Biochemist: A phenylalanine, the first of a back-to-back pair in one helix, marks this site on a PadR family transcriptional regulator from a Candidatus Bathyarchaeota archaeon.

The target sequence is: MVKNFVYAFIRGLNKPIILWLLYIKPRSGYELMKEFTKLTGQKLKPGIVYPFLHHLEKGGFTVSKWIEKGKRKIKYYSLTKKGENLLDRIRNFFSMPIKELITDMLAEKGEIN

The starting 90-residue minibinder is: SEEMFMLRLLEKLIKGDSKFAQKFGAFQLYEFKKFAREDGNKELEEKAEKVMQKVKKEHPELAALLNKYEEEDIDDDDDEVYDDIFFSLL

Predicted starting complex, target first:
């Protein structure tokens, strides 16, 4: 079984997947972690997500906006044009059937397919 | 075998047209070999080493990255180092 190697491969994908999710639509850090788990079956730690989002915003790759939800404000991030250009460098990577490959590798006792 | 499937996938990334995919594949090959060594799987480590030497010979820019990773002995729990690595692939 190659689960340890599959885990490491998916861990290496966490930042490209975050960028792709932000390209699709603005998201909060909590939404990014939730969507990452839906896609990969693996937990994305806050200690990975929030420092990366800080790095992206400091570099001008994202902007953030506070949005009111009930009595709270939730911070949402979106790609700038600079962030979209960053993602273009990895776009060919996402043209590969990576989602299908990850799903097959993470299949548990019952086969997913 | 499933391990050989992963090595072939990494080779395909490195042979592809994407500069990011090439560098990402090289980093993942470094990690693959490291995990094989830490698991005590000498046969797999040797196969990963052969692929790595082929990559270094055929891709001088990736050879520099691979040598740097091997010298730094990257801690897989150091999230800050992984952030820096991601941006270095771009």
């Amino acid at each position: 079984m190659v689960k340890n190697f599959v885990y490491a491969f998916i861990r290496g994908l966490n930042k490209p997947i975050i960028l792709w999710l932000l390209y699709i639509k603005p998201r909060s850090g909590y939404e990014l972690m939730k969507e990452f788990t839906k896609l990969t079956g693996q937990k994305l730690k806050p200690g990975i997500v929030y420092p990366f989002l800080h790095h992206l915003e400091k570099g001008g790759f994202t902007v953030s906006k506070w949005i009111e939800k009930g009595k709270r404000k939730i911070k949402y991030y979106s790609l700038t044009k600079k962030g979209e250009n960053l993602l273009d460098r990895i776009r060919n990577f996402f043209s590969m059937p990576i989602k299908e490959l990850i799903t097959d590798m993470l299949a548990e006792k019952g086969e997913i397919n | 075998s499933e391990e050989m499937f992963m090595l072939r996938l990494l080779e395909k990334l490195i042979k592809g047209d994407s500069k990011f995919a090439q560098k990402f594949g090289a980093f993942q090959l470094y990690e693959f070999k490291k995990f094989a060594r830490e698991d005590g799987n000498k046969e797999l480590e040797e196969k990963a080493e052969k692929v790595m030497q082929k990559v270094k010979k055929e891709h001088p820019e990736l050879a520099a990255l691979l040598n740097k990773y091997e010298e730094e002995d990257i801690d897989d729990d150091d999230d800050e180092v992984y952030d820096d690595i991601f941006f270095s692939l771009l």

Structural biologist: The structures and the outcomes judged from their interfaces are all computed, not measured.

Biochemist: Is the binder edit p.Phe24Val predicted to strengthen or weaken binding?

Structural biologist: It is predicted to weaken it. The edit shrinks an aromatic side chain in binder helix 2, but neither design can be placed reliably on the target, so contacts offer no explanation. The start remains the running best.

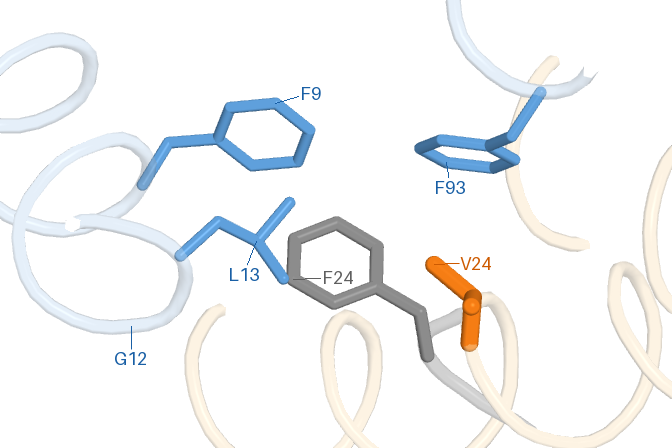
Binder edit p.Phe24Val, with the old side chain gray, the new one orange, and target Phe9, Gly12, Leu13 and Phe93 blue. Here and below, any dashes link polar atoms that lie close in one sampled model; some don't hold up in repeat predictions, and the text doesn't count them.

Biochemist: Suppose someone swaps in p.Gln28Ile. Is that an upgrade?

Structural biologist: No, a predicted downgrade. A branched hydrocarbon replaces a polar amide in binder helix 2. The binding arrangement is again too uncertain to say why that hurts.

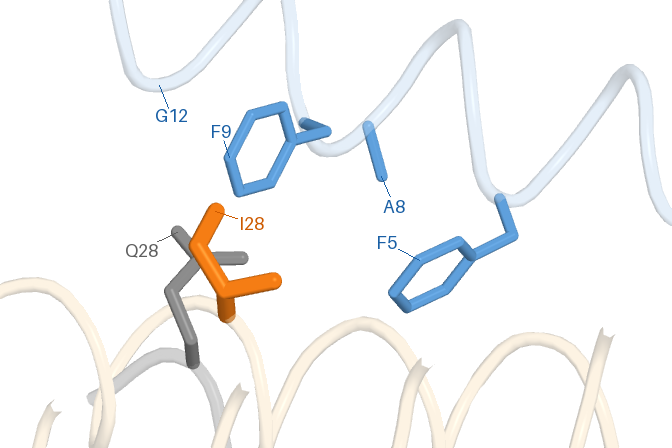
Edit p.Gln28Ile with target Phe5, Ala8, Phe9 and Gly12.

Biochemist: Does p.Phe87Asn make the binder stick better?

Structural biologist: Yes, predicted binding improves greatly, and this mutant becomes the running best. The binder now has a credible placement, although its Asn87, in helix 5, only grazes target His55. With so little direct contact, the benefit may come from removing a bulky ring that hinders seating of the helix.

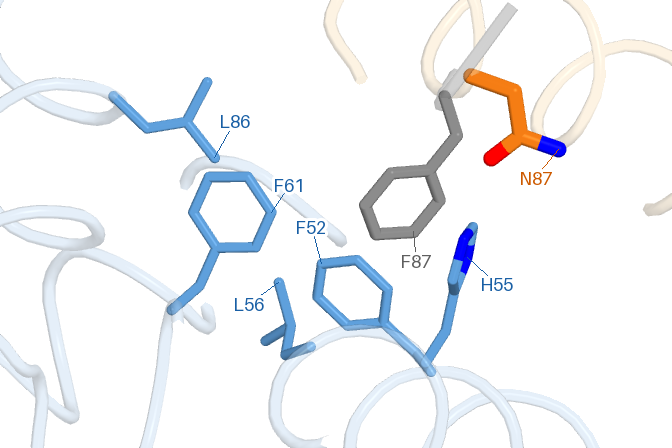
Edit p.Phe87Asn with target Phe52, His55 and Phe61.

Biochemist: Can p.Gly16Gln out-bind the running best?

Structural biologist: Yes, in the prediction it can, and the edit is carried forward. The binder's loop glycine has no consistent partner, whereas glutamine lies against target Phe93 and Pro97 and hydrogen-bonds to the Phe93 backbone. Binder Ala21 also gains contact with that phenylalanine. The amide probably helps anchor the loop.

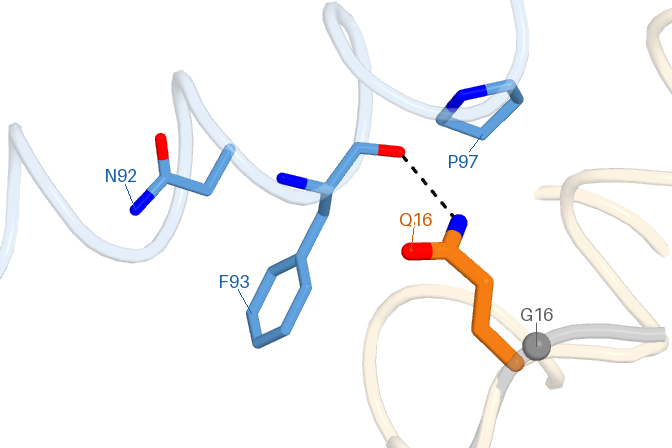
Edit p.Gly16Gln with target Asn92, Phe93 and Pro97.

Biochemist: Would p.Leu89Val be preferred over the running best?

Structural biologist: No, neither is predicted to bind better, so leucine stays. In binder helix 5, it touches target Leu86, Ile90 and Phe93. Valine keeps the first two, loses Phe93 and adds a backbone hydrogen bond to target Arg89, perhaps an even trade.

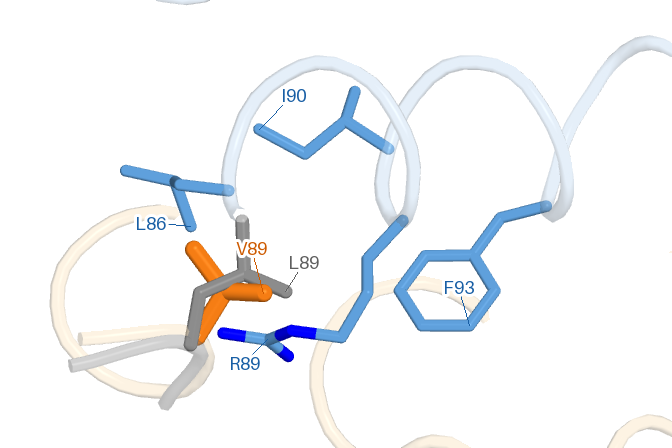
Edit p.Leu89Val with target Leu86, Arg89, Ile90 and Phe93.

Biochemist: Would p.Phe32Leu count as affinity-maturing?

Structural biologist: No, it erodes predicted affinity. The ring in binder helix 2 spans target Met1 and Phe5, while leucine reaches only Phe5. Binder Leu10 also loses target Phe5, and binder Met6 trades target Val2 for Phe9. The larger ring seems to support the surrounding packing.

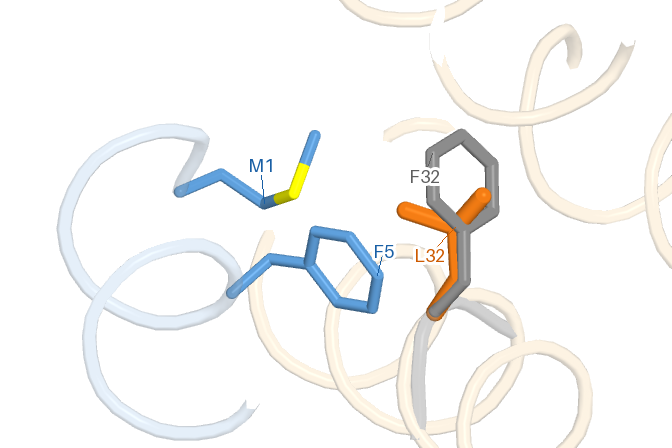
Edit p.Phe32Leu with target Met1 and Phe5.

Biochemist: Is p.Leu90Val expected to strengthen or weaken binding?

Structural biologist: It is expected to weaken it. The binder's terminal leucine rests against target His55 and Phe61. Valine retains only Phe61, and binder Phe86 loses target Ile90. Valine is still hydrophobic, so its shorter reach is the likely problem.

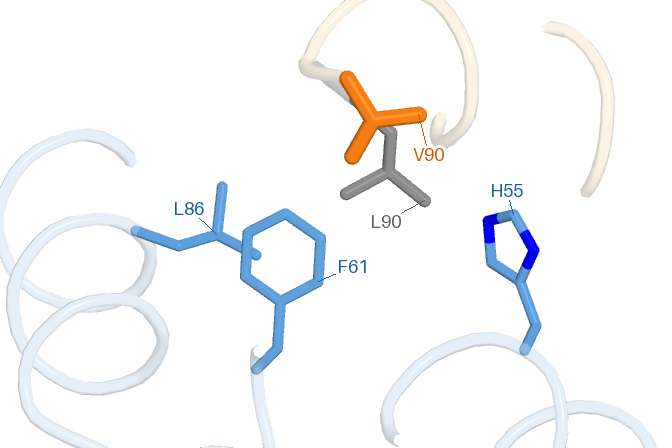
Edit p.Leu90Val with target His55, Phe61 and Leu86.

Biochemist: Would swapping in p.Gln16Phe be an upgrade?

Structural biologist: No, a computed downgrade. Phenylalanine in this binder loop keeps target Phe93 and Pro97 and adds Met96, but the hydrogen bond disappears, as does binder Ala21's contact with target Phe93. Extra hydrophobic surface apparently cannot make up for those losses.

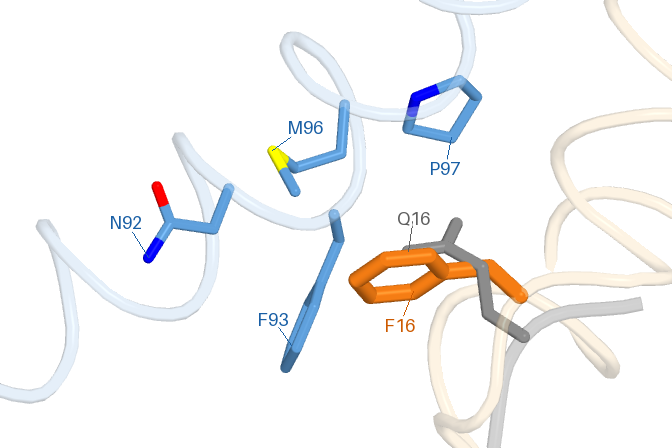
Edit p.Gln16Phe with target Phe93, Met96 and Pro97.

Biochemist: Does p.Phe86Trp give the binder a better grip?

Structural biologist: No, predicted binding gets worse. From binder helix 5, phenylalanine nestles among target Lys15, Pro16, Leu19, Phe52 and Ile90. Tryptophan hydrogen-bonds to the backbone of target Gly12 but gives up Leu19 and Phe52. Farther away, binder Leu10 and Ala21 lose target Phe5 and Phe93, respectively, and binder Met6 shifts from target Val2 to Phe9. The bigger ring may fit poorly enough to nudge the whole binder.

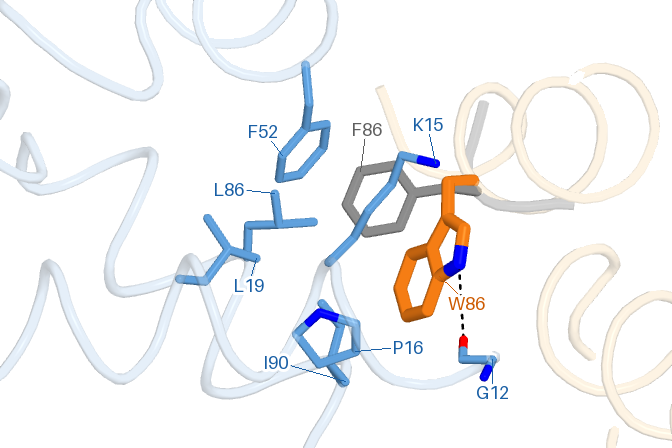
Edit p.Phe86Trp with target Gly12, Lys15, Pro16, Leu19, Phe52 and Ile90.

Biochemist: Can the p.Leu9Trp mutant out-bind the running best?

Structural biologist: No, it is predicted to fall short. Leucine in binder helix 1 meets target Pro97 and Ile98. Tryptophan keeps both, adds target Phe9 and Phe94, and hydrogen-bonds to the Phe94 backbone, while binder Leu90 gains target Leu86. However, binder Met6 and Leu10 lose target Val2 and Phe5, respectively. Accommodating the bulk may cost the helix more than the new contacts repay.

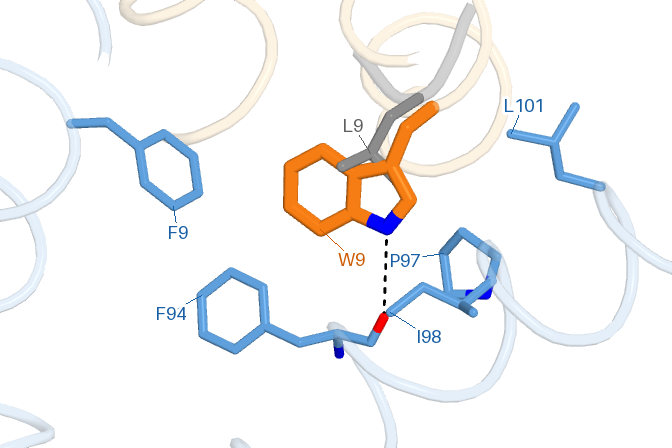
Edit p.Leu9Trp with target Phe9, Phe94, Pro97 and Ile98.

Biochemist: Would p.Phe20Tyr be preferred for engaging the target?

Structural biologist: Yes, it is modelled to bind better and becomes the running best. Either ring in binder helix 2 sits against target Phe93 and Phe94, so the contacts do not explain the gain. Tyrosine preserves the aromatic packing, with no hydrogen bond to the target evident for its hydroxyl.

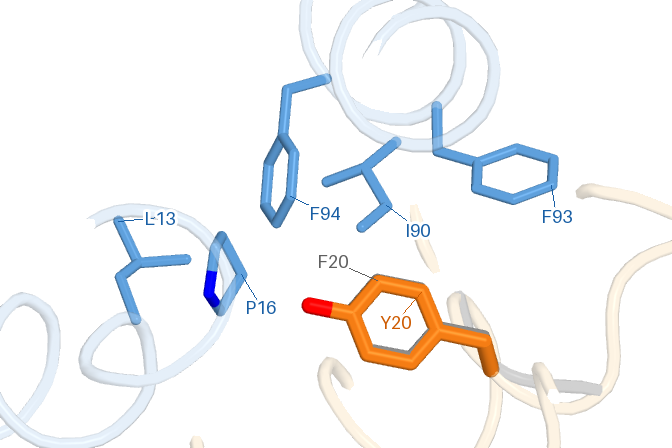
Edit p.Phe20Tyr with target Leu13, Phe93 and Phe94.

Biochemist: With binder Tyr20 in place, is p.Leu89Val affinity-maturing?

Structural biologist: No, computed affinity stays flat, and leucine is retained. Both side chains now touch target Leu86 and Ile90, and valine again adds a backbone hydrogen bond to target Arg89. Either aliphatic residue seems adequate for this patch.

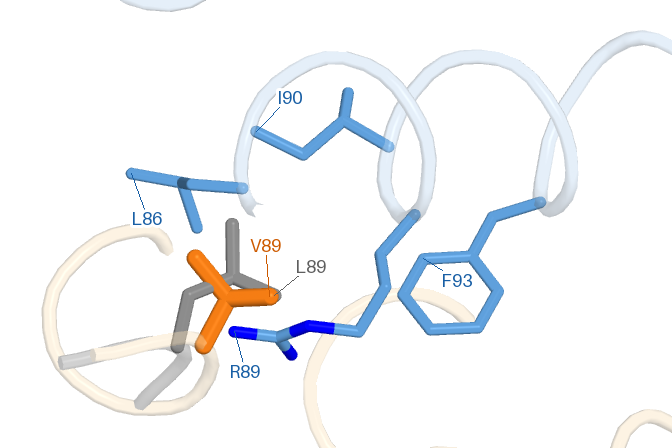
Edit p.Leu89Val with target Leu86, Arg89, Ile90 and Phe93.

Biochemist: Does p.Asp79Lys strengthen or weaken predicted binding?

Structural biologist: Neither; predicted binding stays about the same. Reversing this charge in binder helix 5 removes a salt bridge to target Lys45 but preserves contact with Ile48. Target Arg11 loses its backbone hydrogen bond with binder Asp76 and its packing with binder Tyr82, and binder Met6 moves from target Val2 to Phe9. The bridge appears dispensable, though aspartate stays.

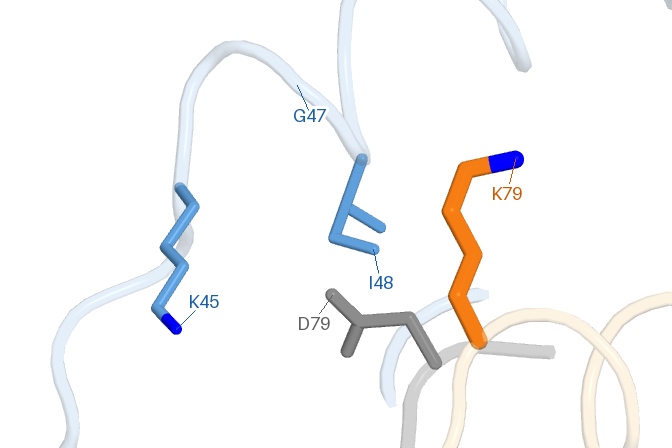
Edit p.Asp79Lys with target Lys45, Gly47 and Ile48.

Biochemist: Suppose p.Glu2Leu goes in. Is that an upgrade?

Structural biologist: No, more of a wash in the prediction, so it is not kept. Glutamate at the start of binder helix 1 only brushes target Val2, while leucine settles against it. A small hydrophobic contact at a helix tip may be too peripheral to matter.

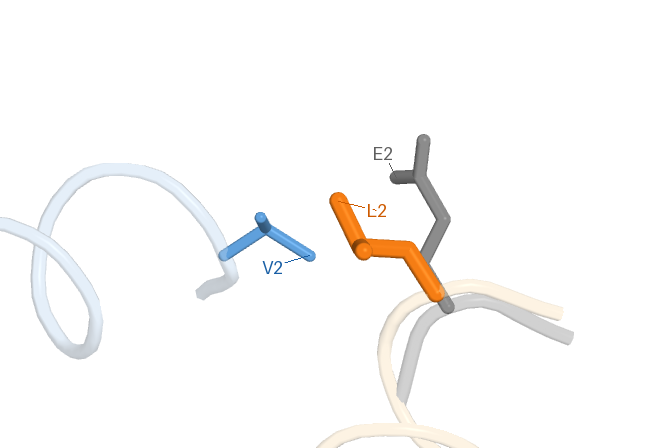
Edit p.Glu2Leu with target Val2.

Biochemist: Does p.Asp76Gln make the binder stick better?

Structural biologist: No, modelled binding stays roughly where it is, and aspartate remains. In its binder loop, it touches target Ala8 and makes a salt bridge and a backbone hydrogen bond with target Arg11. Neutral glutamine keeps only Ala8, but binder Asp77 takes over the salt bridge, which plausibly compensates.

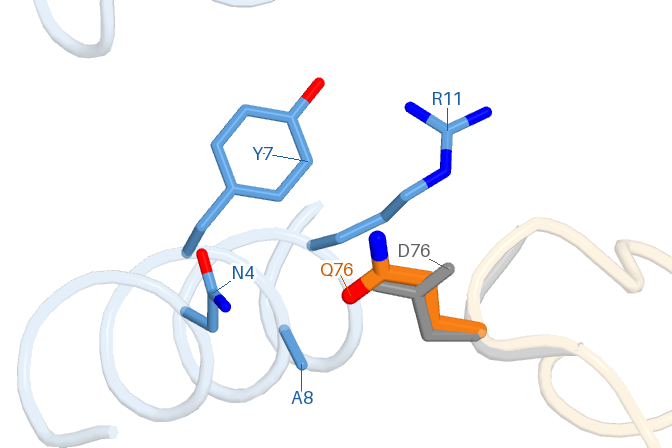
Edit p.Asp76Gln with target Ala8 and Arg11.

Biochemist: Can p.Phe5Met out-bind the running best?

Structural biologist: No, it is a predicted tie, leaving the running best unchanged. The ring in binder helix 1 contacts target Leu101 and Met105, whereas methionine meets only Met105. A flexible hydrophobic side chain seems sufficient here.

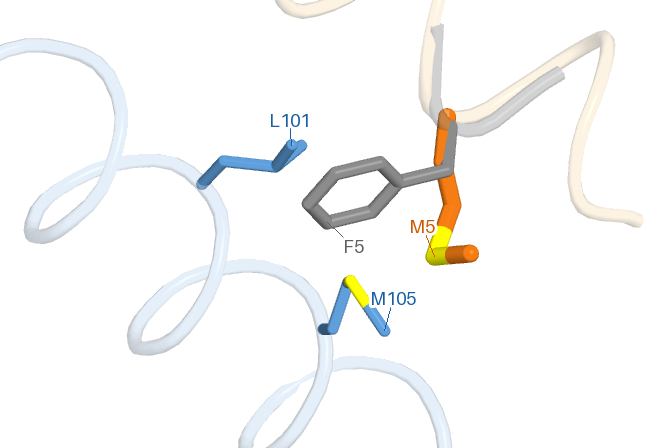
Edit p.Phe5Met with target Leu101 and Met105.

Biochemist: Which design is best overall?

Structural biologist: The p.Gly16Gln/p.Phe20Tyr/p.Phe87Asn mutant, which has a confidently modelled interface and far better predicted binding than the start.

Its sequence is: SEEMFMLRLLEKLIKQDSKYAQKFGAFQLYEFKKFAREDGNKELEEKAEKVMQKVKKEHPELAALLNKYEEEDIDDDDDEVYDDIFNSLL

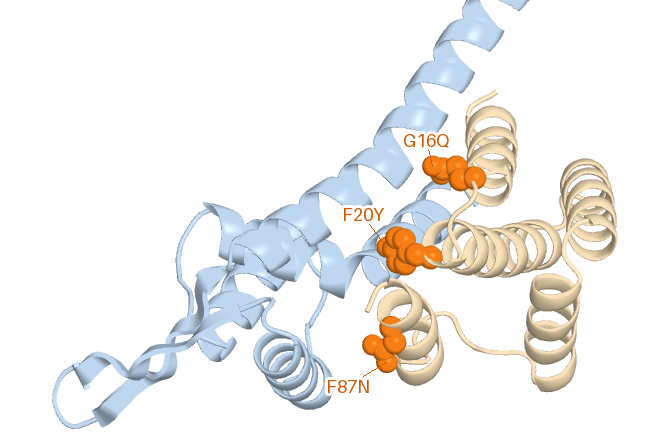
The final complex, with the target pale blue, the binder pale orange and side chains differing from the start as orange spheres.

Biochemist: What does this target want from a binder?

Structural biologist: The predictions favor broad hydrophobic coverage with closely matched side-chain sizes. Around target Phe93, Phe94 and Pro97, they prefer a hydrogen-bonding glutamine at binder position 16, tyrosine at 20 and leucine at 9. Binder Phe24, Gln28 and Phe32 line the target's N-terminal helix, although the comparisons at 24 and 28 come from uncertain placements. At the binder's far end, the predictions favor phenylalanine at 86 against target Leu19 and Phe52, and leucine at 90 against target Phe61. Asparagine in place of phenylalanine at binder position 87 gives the largest computed gain.

Binder positions 2, 5, 76, 79 and 89 tolerate the individual edits described, even some that remove a salt bridge. The predictions argue against shrinking binder residues 24, 32 or 90, placing tryptophan at 9 or 86, or making the glutamines at 16 and 28 hydrophobic. An added contact is not expected to help if it disturbs good packing elsewhere.